# Antibody Fv mutations against a bacterial helix-turn-helix regulator

The target was a bacterial helix-turn-helix transcriptional regulator.

Target sequence: MKHQNSVKKIREERLMSKMELARLAGVSAATIDRIERGELCRMETKRKIIFALGYTLADKDKVFLD

Starting Fv, with heavy (HC) and light (LC) chains each numbered sequentially: VH: QVQLVQSGAEVKKPGASVKVSCKASGYTGTISLDTWVRQAPGQGLEWMGWIITFNGNKNYAQRLQGRVTMTTDTSTSTAYMELRSLRSDDTAVYYCARRPIPPPGSPIEVRFPWGQGTLVTVSS VL: DIQMTQSPSSLSASVGDRVTITCRASQSIGKELNWYQQKPGKAPKLLISAAYRLLSGVPSRFSGSGSGTDFTLTISSLQPDDFATYYCQQLYYSDSTFGQGTKLEIK

Folding the sequences together gives this model.
């Protein structure tokens, strides 16, 4: 089962490549690709991506919908 | 509108160092990817490196490793680039560019501001 | 150690012409390519990100295409304001290198 998130939508609205998001989040571009396809990730990785997209943990459910 | 204002032109001798500042105005976010680029007279753009404001992660151009340091001060919204052991071929206009990460709910206006440039002249 | 090669190095064209500028990467970069416009005495301006995504406020006569190693910037009907130097930049590898530039002159 794929897990819903808005990572791709938000990243593209900000004209941000997968590689730019990966650099900001301190993860690999492959990790960004897997998450955008709906794969589950650890909370630590979610935190990195949320902050890299300009959100806070209070906004977690706006980024990771499941 | 976000504006990046860089420090003024500098004249340096070979072997000296220069530190160029880049201050953001009109900006409330603390998260950005800051990039430094230089351009020698009559030449193309040369990428120097990037730094991320909130965690200090950075990457420098291989040819500049050991001579360049990039830092940020989030309290003043200022980025710095220091180039040491200057040579005559370091004469260039130095630019900062910022990819800001606005908070959610901010007006969607995607802008990638560049500073006005700082001429650094290295001559004996 | 990726090289970005632009063609042509300079180009003369008339208002109304369709202009094509190319950028070739020495290794595949996917779509991780930006296009910039720089006018004399000014900082560069980002026109296109991710090979094809036009920034807000950039005229629709500009378009980008390509993936892998071969990329194209197209101006469908050249205007006087388009006189500038154009640069590509790859963002895939750790050194985010630029092409050498293409100077576009209006006849």
């Amino acid at each position: 089962m794929k897990h819903q998130n808005s990572v791709k939508k938000i990243r593209e609205e900000r004209l941000m490549s997968k590689m730019e998001l990966a650099r900001l989040a301190g993860v690999s571009a492959a990790t960004i690709d897997r998450i955008e396809r709906g794969e589950l990730c650890r909370m630590e990785t979610k935190r990195k991506i949320i902050f890299a997209l300009g959100y806070t943990l209070a906004d977690k459910d706006k980024v990771f919908l499941d | 509108q976000v504006q990046l204002v860089q420090s003024g032109a500098e004249v340096k001798k070979p072997g000296a160092s220069v530190k160029v500042s880049c201050k953001a105005s009109g900006y409330t976010g603390t998260i950005s990817l800051d990039t430094w680029v230089r351009q020698a007279p009559g030449q193309g753009l040369e990428w120097m490196g990037w730094i991320i404001t909130f965690n200090g992660n950075k990457n420098y151009a291989q040819r500049l490793q050991g001579r360049v340091t990039m830092t940020t001060d989030t309290s003043t919204s200022t980025a710095y680039m220091e180039l040491r052991s200057l040579r005559s071929d370091d004469t260039a206009v130095y630019y900062c560019a910022r990819r800001p990460i606005p908070p959610p709910g901010s007006p969607i206006e995607v802008r990638f501001p560049w500073g006005q440039g700082t001429l650094v002249t290295v001559s004996s | 150690d990726i090289q970005m090669t632009q063609s042509p190095s300079s180009l003369s064209a008339s208002v109304g012409d369709r202009v094509t500028i190319t950028c070739r990467a020495s290794q595949s970069i996917g779509k991780e390519l930006n296009w910039y416009q720089q006018k004399p005495g000014k900082a560069p301006k980002l026109l296109i990100s991710a090979a094809y995504r036009l920034l807000s406020g950039v005229p629709s006569r500009f378009s980008g295409s390509g993936s892998g190693t071969d990329f194209t910037l197209t101006i469908s009907s050249l205007q006087p304001d388009d006189f500038a130097t154009y640069y590509c930049q790859q963002l895939y590898y750790s050194d985010s290198t630029f092409g050498q530039g293409t100077k576009l002159e209006i006849k």

Nothing was measured in a laboratory: all structures were computed, and each effect was judged from the predicted interface.

## Round 1: HC R99S

HC R99S, in CDR-H3, was predicted to be deleterious. It replaced a long, positively charged side chain with a small polar one. Neither the mutant nor the starting Fv could be placed reliably on the target, so contacts could not explain the result. The starting Fv remained the template, the best design so far.

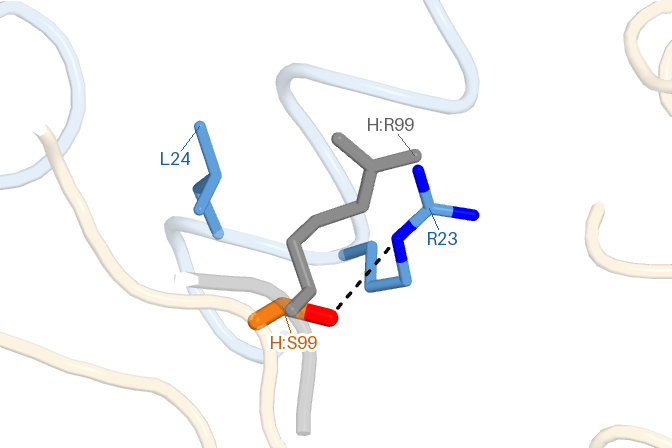
HC R99S near target Arg23 and Leu24, with the old binder overlaid on the new pose, the old side chain gray, the new one orange and target residues blue. The close-ups each come from a single predicted structure, whose polar contacts are dashed; the description keeps to bonds found in a majority of the models.

## Round 2: HC R99Y

With HC R99Y, predicted affinity fell, and the template was kept. The binding mode was again uncertain. Since both a small and an aromatic replacement had fared poorly, arginine's charge may have mattered more than its bulk.

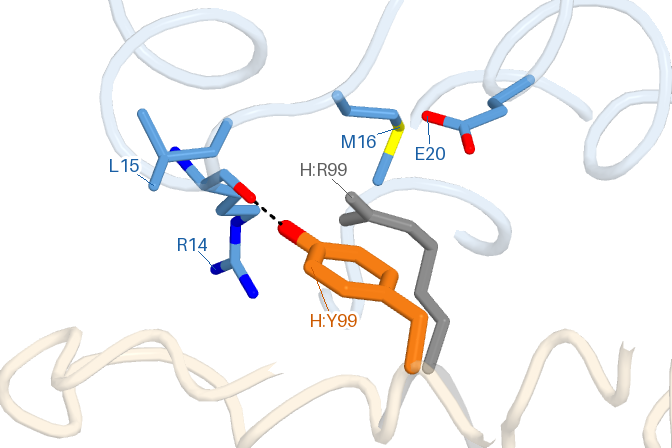
HC R99Y with target Arg14, Leu15, Met16 and Glu20.

## Round 3: HC L33I and R99K

Pairing HC L33I in CDR-H1 with HC R99K was predicted to be neutral, and neither was adopted. No dependable pose emerged. Lysine's retention of the positive charge fitted a preference for a cation at position 99, although the accompanying mutation prevented a clean comparison.

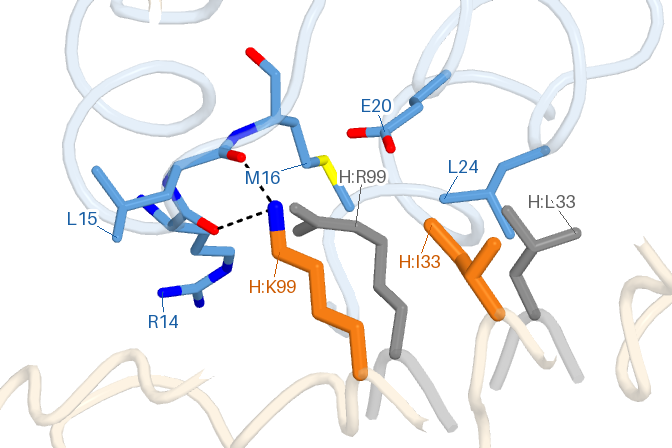
HC L33I and R99K with target Arg14, Leu15, Met16, Glu20 and Leu24.

## Round 4: HC P102G

The CDR-H3 mutation HC P102G left predicted affinity about the same. The backbone of the more flexible Gly102 hydrogen-bonded to target Arg14, but the template's pose was too uncertain to show whether this bond was new. Proline was retained.

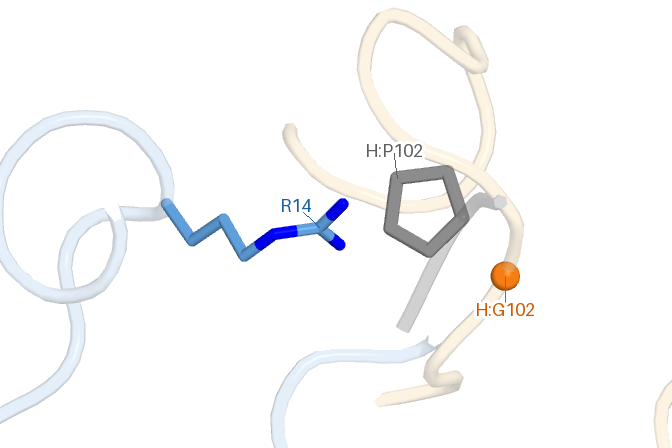
HC P102G beside target Arg14.

## Round 5: HC I52Y and LC R53F

Combining HC I52Y in CDR-H2 with LC R53F in CDR-L2 gave a poorer predicted binder. Both mutations introduced aromatic rings, and the second removed a charge. Without a trustworthy pose before or after, neither could be singled out, and both were discarded.

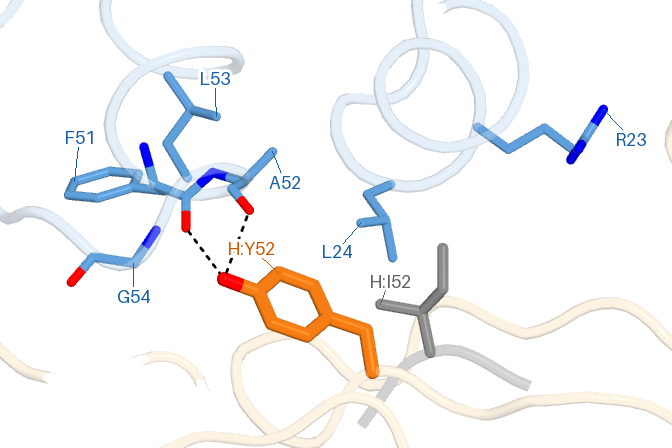
HC I52Y with target Arg23, Leu24 and Phe51 through Gly54.

## Round 6: HC I52V

HC I52V was predicted to be beneficial. The previously ill-defined complex now had an interpretable pose, in which Val52 rested against Leu24 on a target helix. Valine is hydrophobic and branched like isoleucine but one carbon smaller, which suggested that space beside this leucine was limited. The mutant became the template.

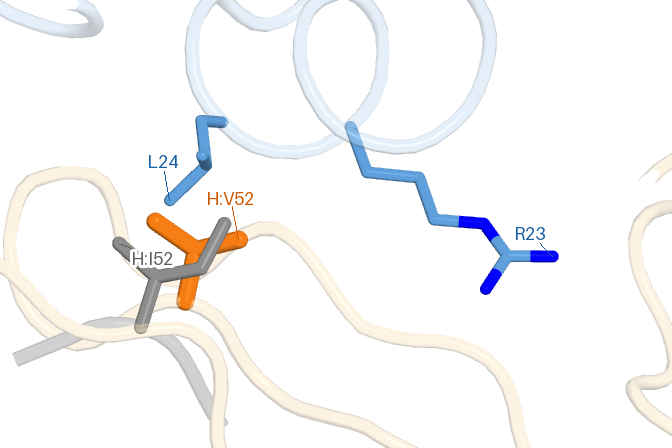
HC I52V beside target Arg23 and Leu24.

## Round 7: HC V110P and R111E

Together, HC V110P and R111E in CDR-H3 were predicted to be harmless but no improvement. Val110 had only grazed target Arg14, whereas Pro110 lay against Arg14 and Leu15. Position 111 made no lasting target contact as either arginine or glutamate. The added packing brought no net advantage, and the template was unchanged.

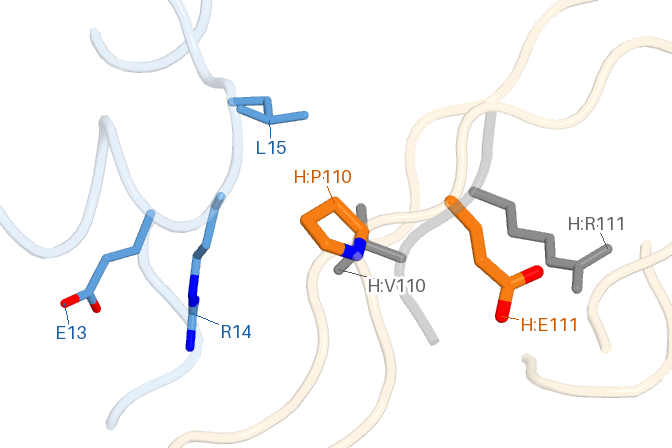
HC V110P and R111E with target Glu13, Arg14 and Leu15.

## Round 8: HC V52I and N57A

The reversion HC V52I, made with HC N57A in CDR-H2, was predicted to diminish binding. In the template, Val52 contacted target Leu24, and Asn57 brushed target Arg23, Ala25 and Gly26. The mutant lost its defined pose and was dropped. This agreed with the earlier preference for valine, though N57A may also have contributed.

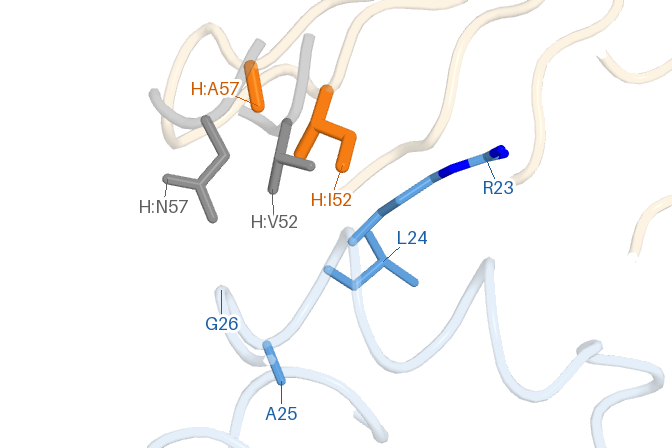
HC V52I and N57A with target Arg23 through Gly26.

## Round 9: HC F112Y

HC F112Y, in CDR-H3, was predicted to be neutral. Phe112 had packed against target Leu15. Tyr112, with its added hydroxyl, hydrogen-bonded to the Leu15 backbone and to target Glu20, against which it also packed. Meanwhile, HC Arg99 lost its contact with target Met16, possibly offsetting those gains. The template kept phenylalanine.

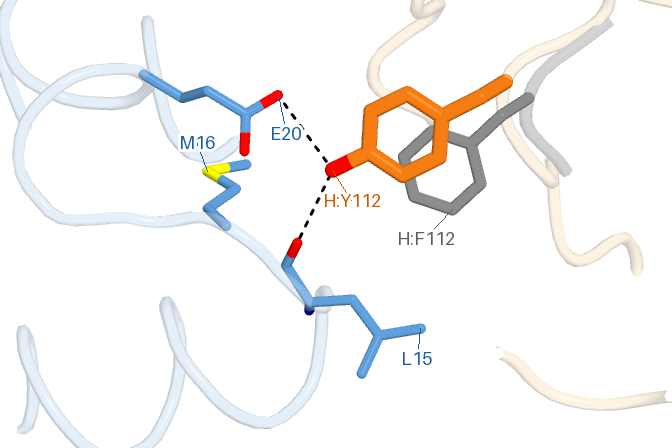
HC F112Y with target Leu15, Met16 and Glu20.

## Round 10: HC V110P

With HC V110P alone, predicted affinity rose, and the mutation was carried forward. Position 110 merely traded a glancing contact with target Arg14 for one with Leu15, but nearby HC Ile108 gained packing against both. Proline restricts the backbone, so it may have helped by shaping CDR-H3.

The gain came although HC Arg99 lost its packing with target Met16, and LC Arg53 its packing and salt bridge with target Glu12. Comparison with round 7 implied that R111E had cancelled the benefit of proline, despite making no steady contact itself.

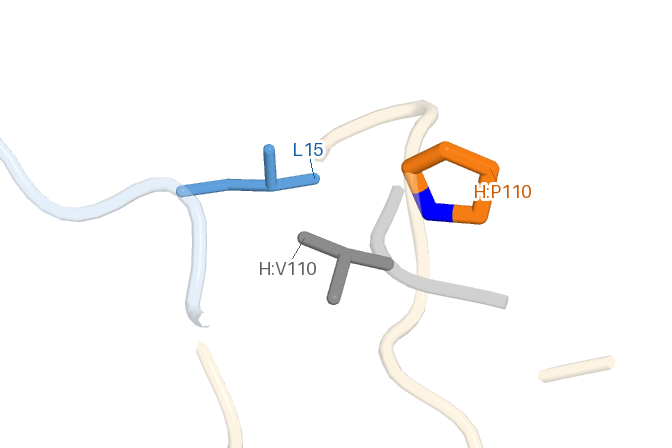
HC V110P near target Leu15, with the old binder overlaid on the new pose.

## Round 11: LC L91F and D95E

The CDR-L3 pair LC L91F and D95E was predicted to be strongly deleterious. Leu91 had lightly touched target Met19 and Arg23, while the bulkier Phe91 sat against target Ser17. Asp95 had skimmed Arg23, and Glu95 found no stable partner.

Elsewhere, LC Ser96 lost its hydrogen bond to target Arg23, and HC Ile101 and Ile108 lost packing with target Met16 and Leu15, respectively. New contacts from LC Arg53 and Leu55 to target Leu15 did not compensate. Changes across both chains suggested a shifted interface, attributable to neither mutation individually. Both were rejected.

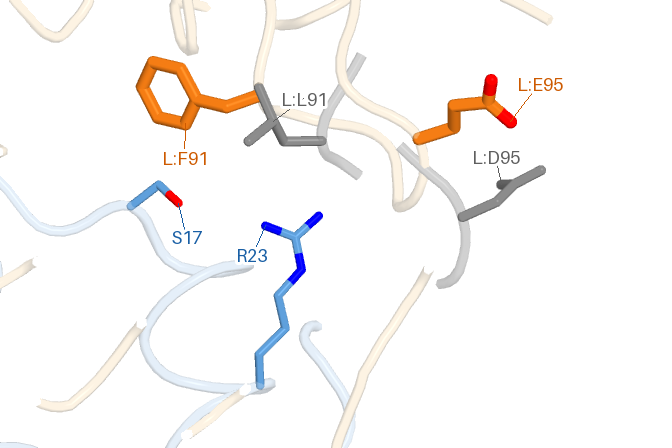
LC L91F and D95E with target Ser17 and Arg23.

## Round 12: LC E32K

The charge reversal LC E32K, in CDR-L1, was predicted to be harmful. Glu32 had hydrogen-bonded to target Ser17 and the backbone of Lys18, where a loop entered a helix. Lys32 only leaned on target Met19, and the backbone of LC Tyr93 lost its bond to target Arg23. A carboxylate suits the exposed amide groups at the start of a helix, a role that lysine probably could not fill. Glutamate stayed.

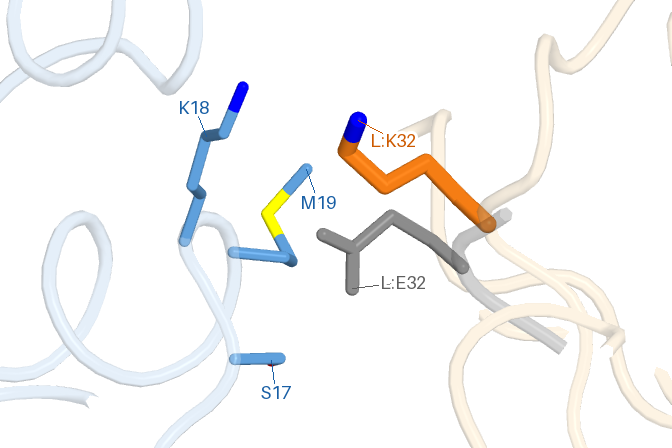
LC E32K with target Ser17, Lys18 and Met19.

## Round 13: HC I101V and LC R53Y

HC I101V in CDR-H3, combined with LC R53Y, produced a better predicted binder. Ile101 had contacted target Met16 and Leu24, whereas Val101 lay against Leu24 and Leu53. LC Arg53 had made only marginal contact with target Glu12 and Leu15, while Tyr53 packed against both and hydrogen-bonded to Glu12. A ring bearing a hydroxyl appeared well suited to this partly nonpolar, partly acidic patch.

HC Arg99 regained target Met16, LC Ser49 bonded to the backbone of target Leu15, and LC Ala50 met target Ser17, although HC Ile108 lost its packing with target Arg14 and Leu15. The contributions of the mutations could not be separated, and both entered the template.

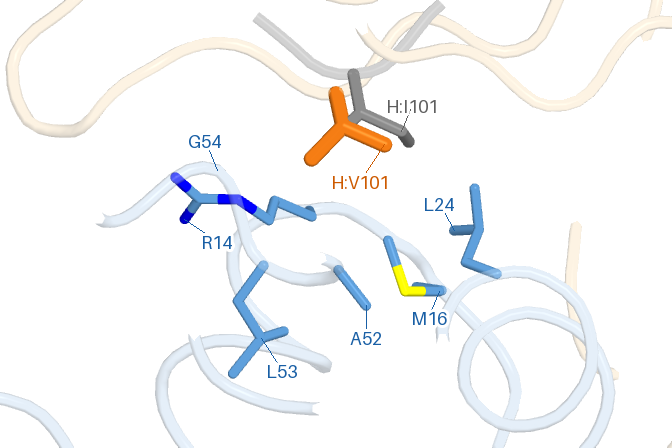
HC I101V with target Arg14, Met16, Leu24 and Ala52 through Gly54.

## Round 14: HC F112Y

When HC F112Y was repeated on this template, predicted affinity fell sharply. Phe112 had been in slight contact with target Arg14, and Tyr112 again hydrogen-bonded to target Glu20. However, HC Arg99 no longer packed against Glu20, and LC Tyr53 lost its hydrogen bond and packing with target Glu12. As in round 9, the hydroxyl seemed to disturb Arg99, and the greater cost here may have reflected the loss of the Tyr53 contacts. The mutation was discarded.

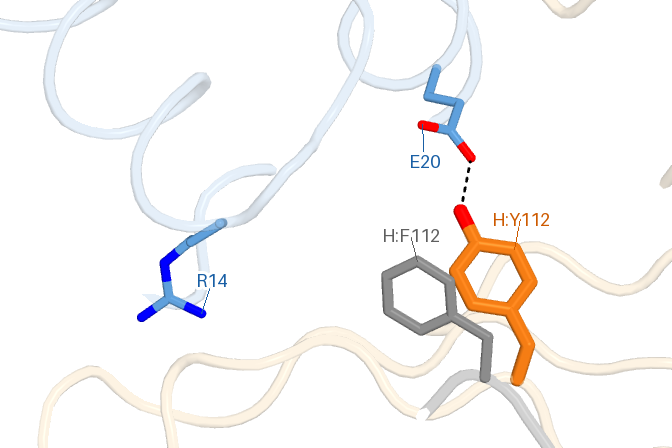
HC F112Y with target Arg14 and Glu20.

## Round 15: LC E32D

LC E32D was predicted to diminish binding and was not kept. Glu32 had hydrogen-bonded to target Ser17 and the Met19 backbone while resting against Met19. Asp32 only packed against Ser17. LC Ser49 and Tyr53 lost their bonds to target Leu15 and Glu12, and LC Ala50 parted from Ser17. New packing of HC Ile31 with target Phe51, and of HC Phe112 and LC Ser49 with Leu15, did not make up the difference. Taken with round 12, this suggested that the position needed glutamate's reach as well as its charge.

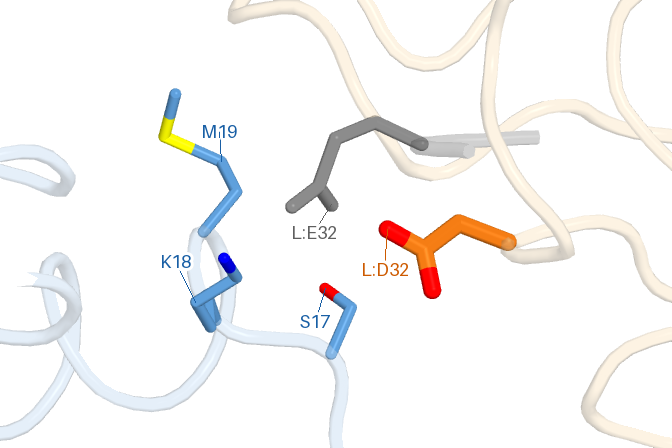
LC E32D with target Ser17, Lys18 and Met19.

## Round 16: HC L33E

HC L33E gave a far poorer predicted binder and was rejected. Leu33 had nestled against target Glu20 and Leu24. Glu33 packed and formed a salt bridge with target Arg23, but also placed a negative charge close to Glu20. HC Arg99 lost its salt bridge and packing with Glu20, and HC Phe54 separated from target Phe51. Charge repulsion and the loss of leucine's nonpolar surface probably outweighed the gains, which included contacts from HC Ile31, Val52 and Val101 to target Phe51, Arg23 and Met16, respectively.

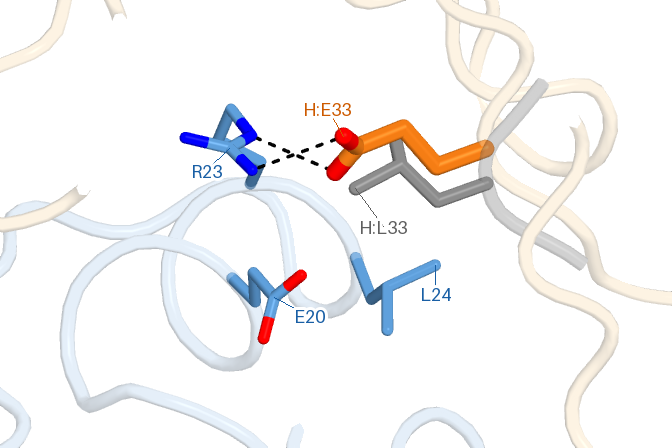
HC L33E with target Glu20, Arg23 and Leu24.

## Final design and target preferences

The best design was the round 13 template, carrying HC I52V, I101V and V110P with LC R53Y. It was a far better predicted binder than the starting Fv, and its interface was modelled with moderate confidence.

Final sequence: VH: QVQLVQSGAEVKKPGASVKVSCKASGYTGTISLDTWVRQAPGQGLEWMGWIVTFNGNKNYAQRLQGRVTMTTDTSTSTAYMELRSLRSDDTAVYYCARRPVPPPGSPIEPRFPWGQGTLVTVSS VL: DIQMTQSPSSLSASVGDRVTITCRASQSIGKELNWYQQKPGKAPKLLISAAYYLLSGVPSRFSGSGSGTDFTLTISSLQPDDFATYYCQQLYYSDSTFGQGTKLEIK

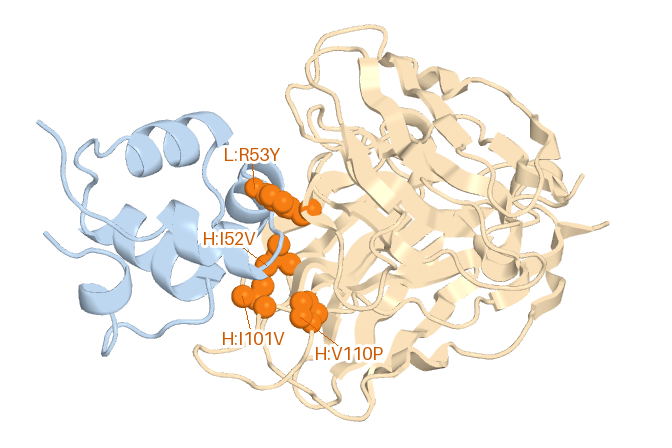
The final complex, with the target pale blue, the binder pale orange and side chains differing from the start as orange spheres.

The predictions favored compact hydrophobic side chains around target Leu24, supplied by HC Leu33, Val52 and Val101. They also favored a cation at HC 99, where arginine formed a salt bridge with target Glu20 and bonded to the backbone of Arg14 and Leu15. Proline was preferred at HC 110, probably for loop shape.

On the light chain, the predictions favored a full-length glutamate at position 32 for target Ser17 and the adjoining helix. LC Tyr53 suited target Glu12 and Leu15, although it was tested only together with HC Val101. Target Arg23 was held by HC Trp50, LC Ser96 and the backbones of LC Leu91 and Tyr93, while HC Phe54 and Pro104 covered target Phe51 and Tyr55.

The predictions disfavored an acid at HC 33, uncharged replacements at HC 99, side chains larger than valine at HC 52, a shorter or positive residue at LC 32, and joint enlargement of LC 91 and 95. They also favored phenylalanine over tyrosine at HC 112, where new hydrogen bonds came at the expense of existing contacts.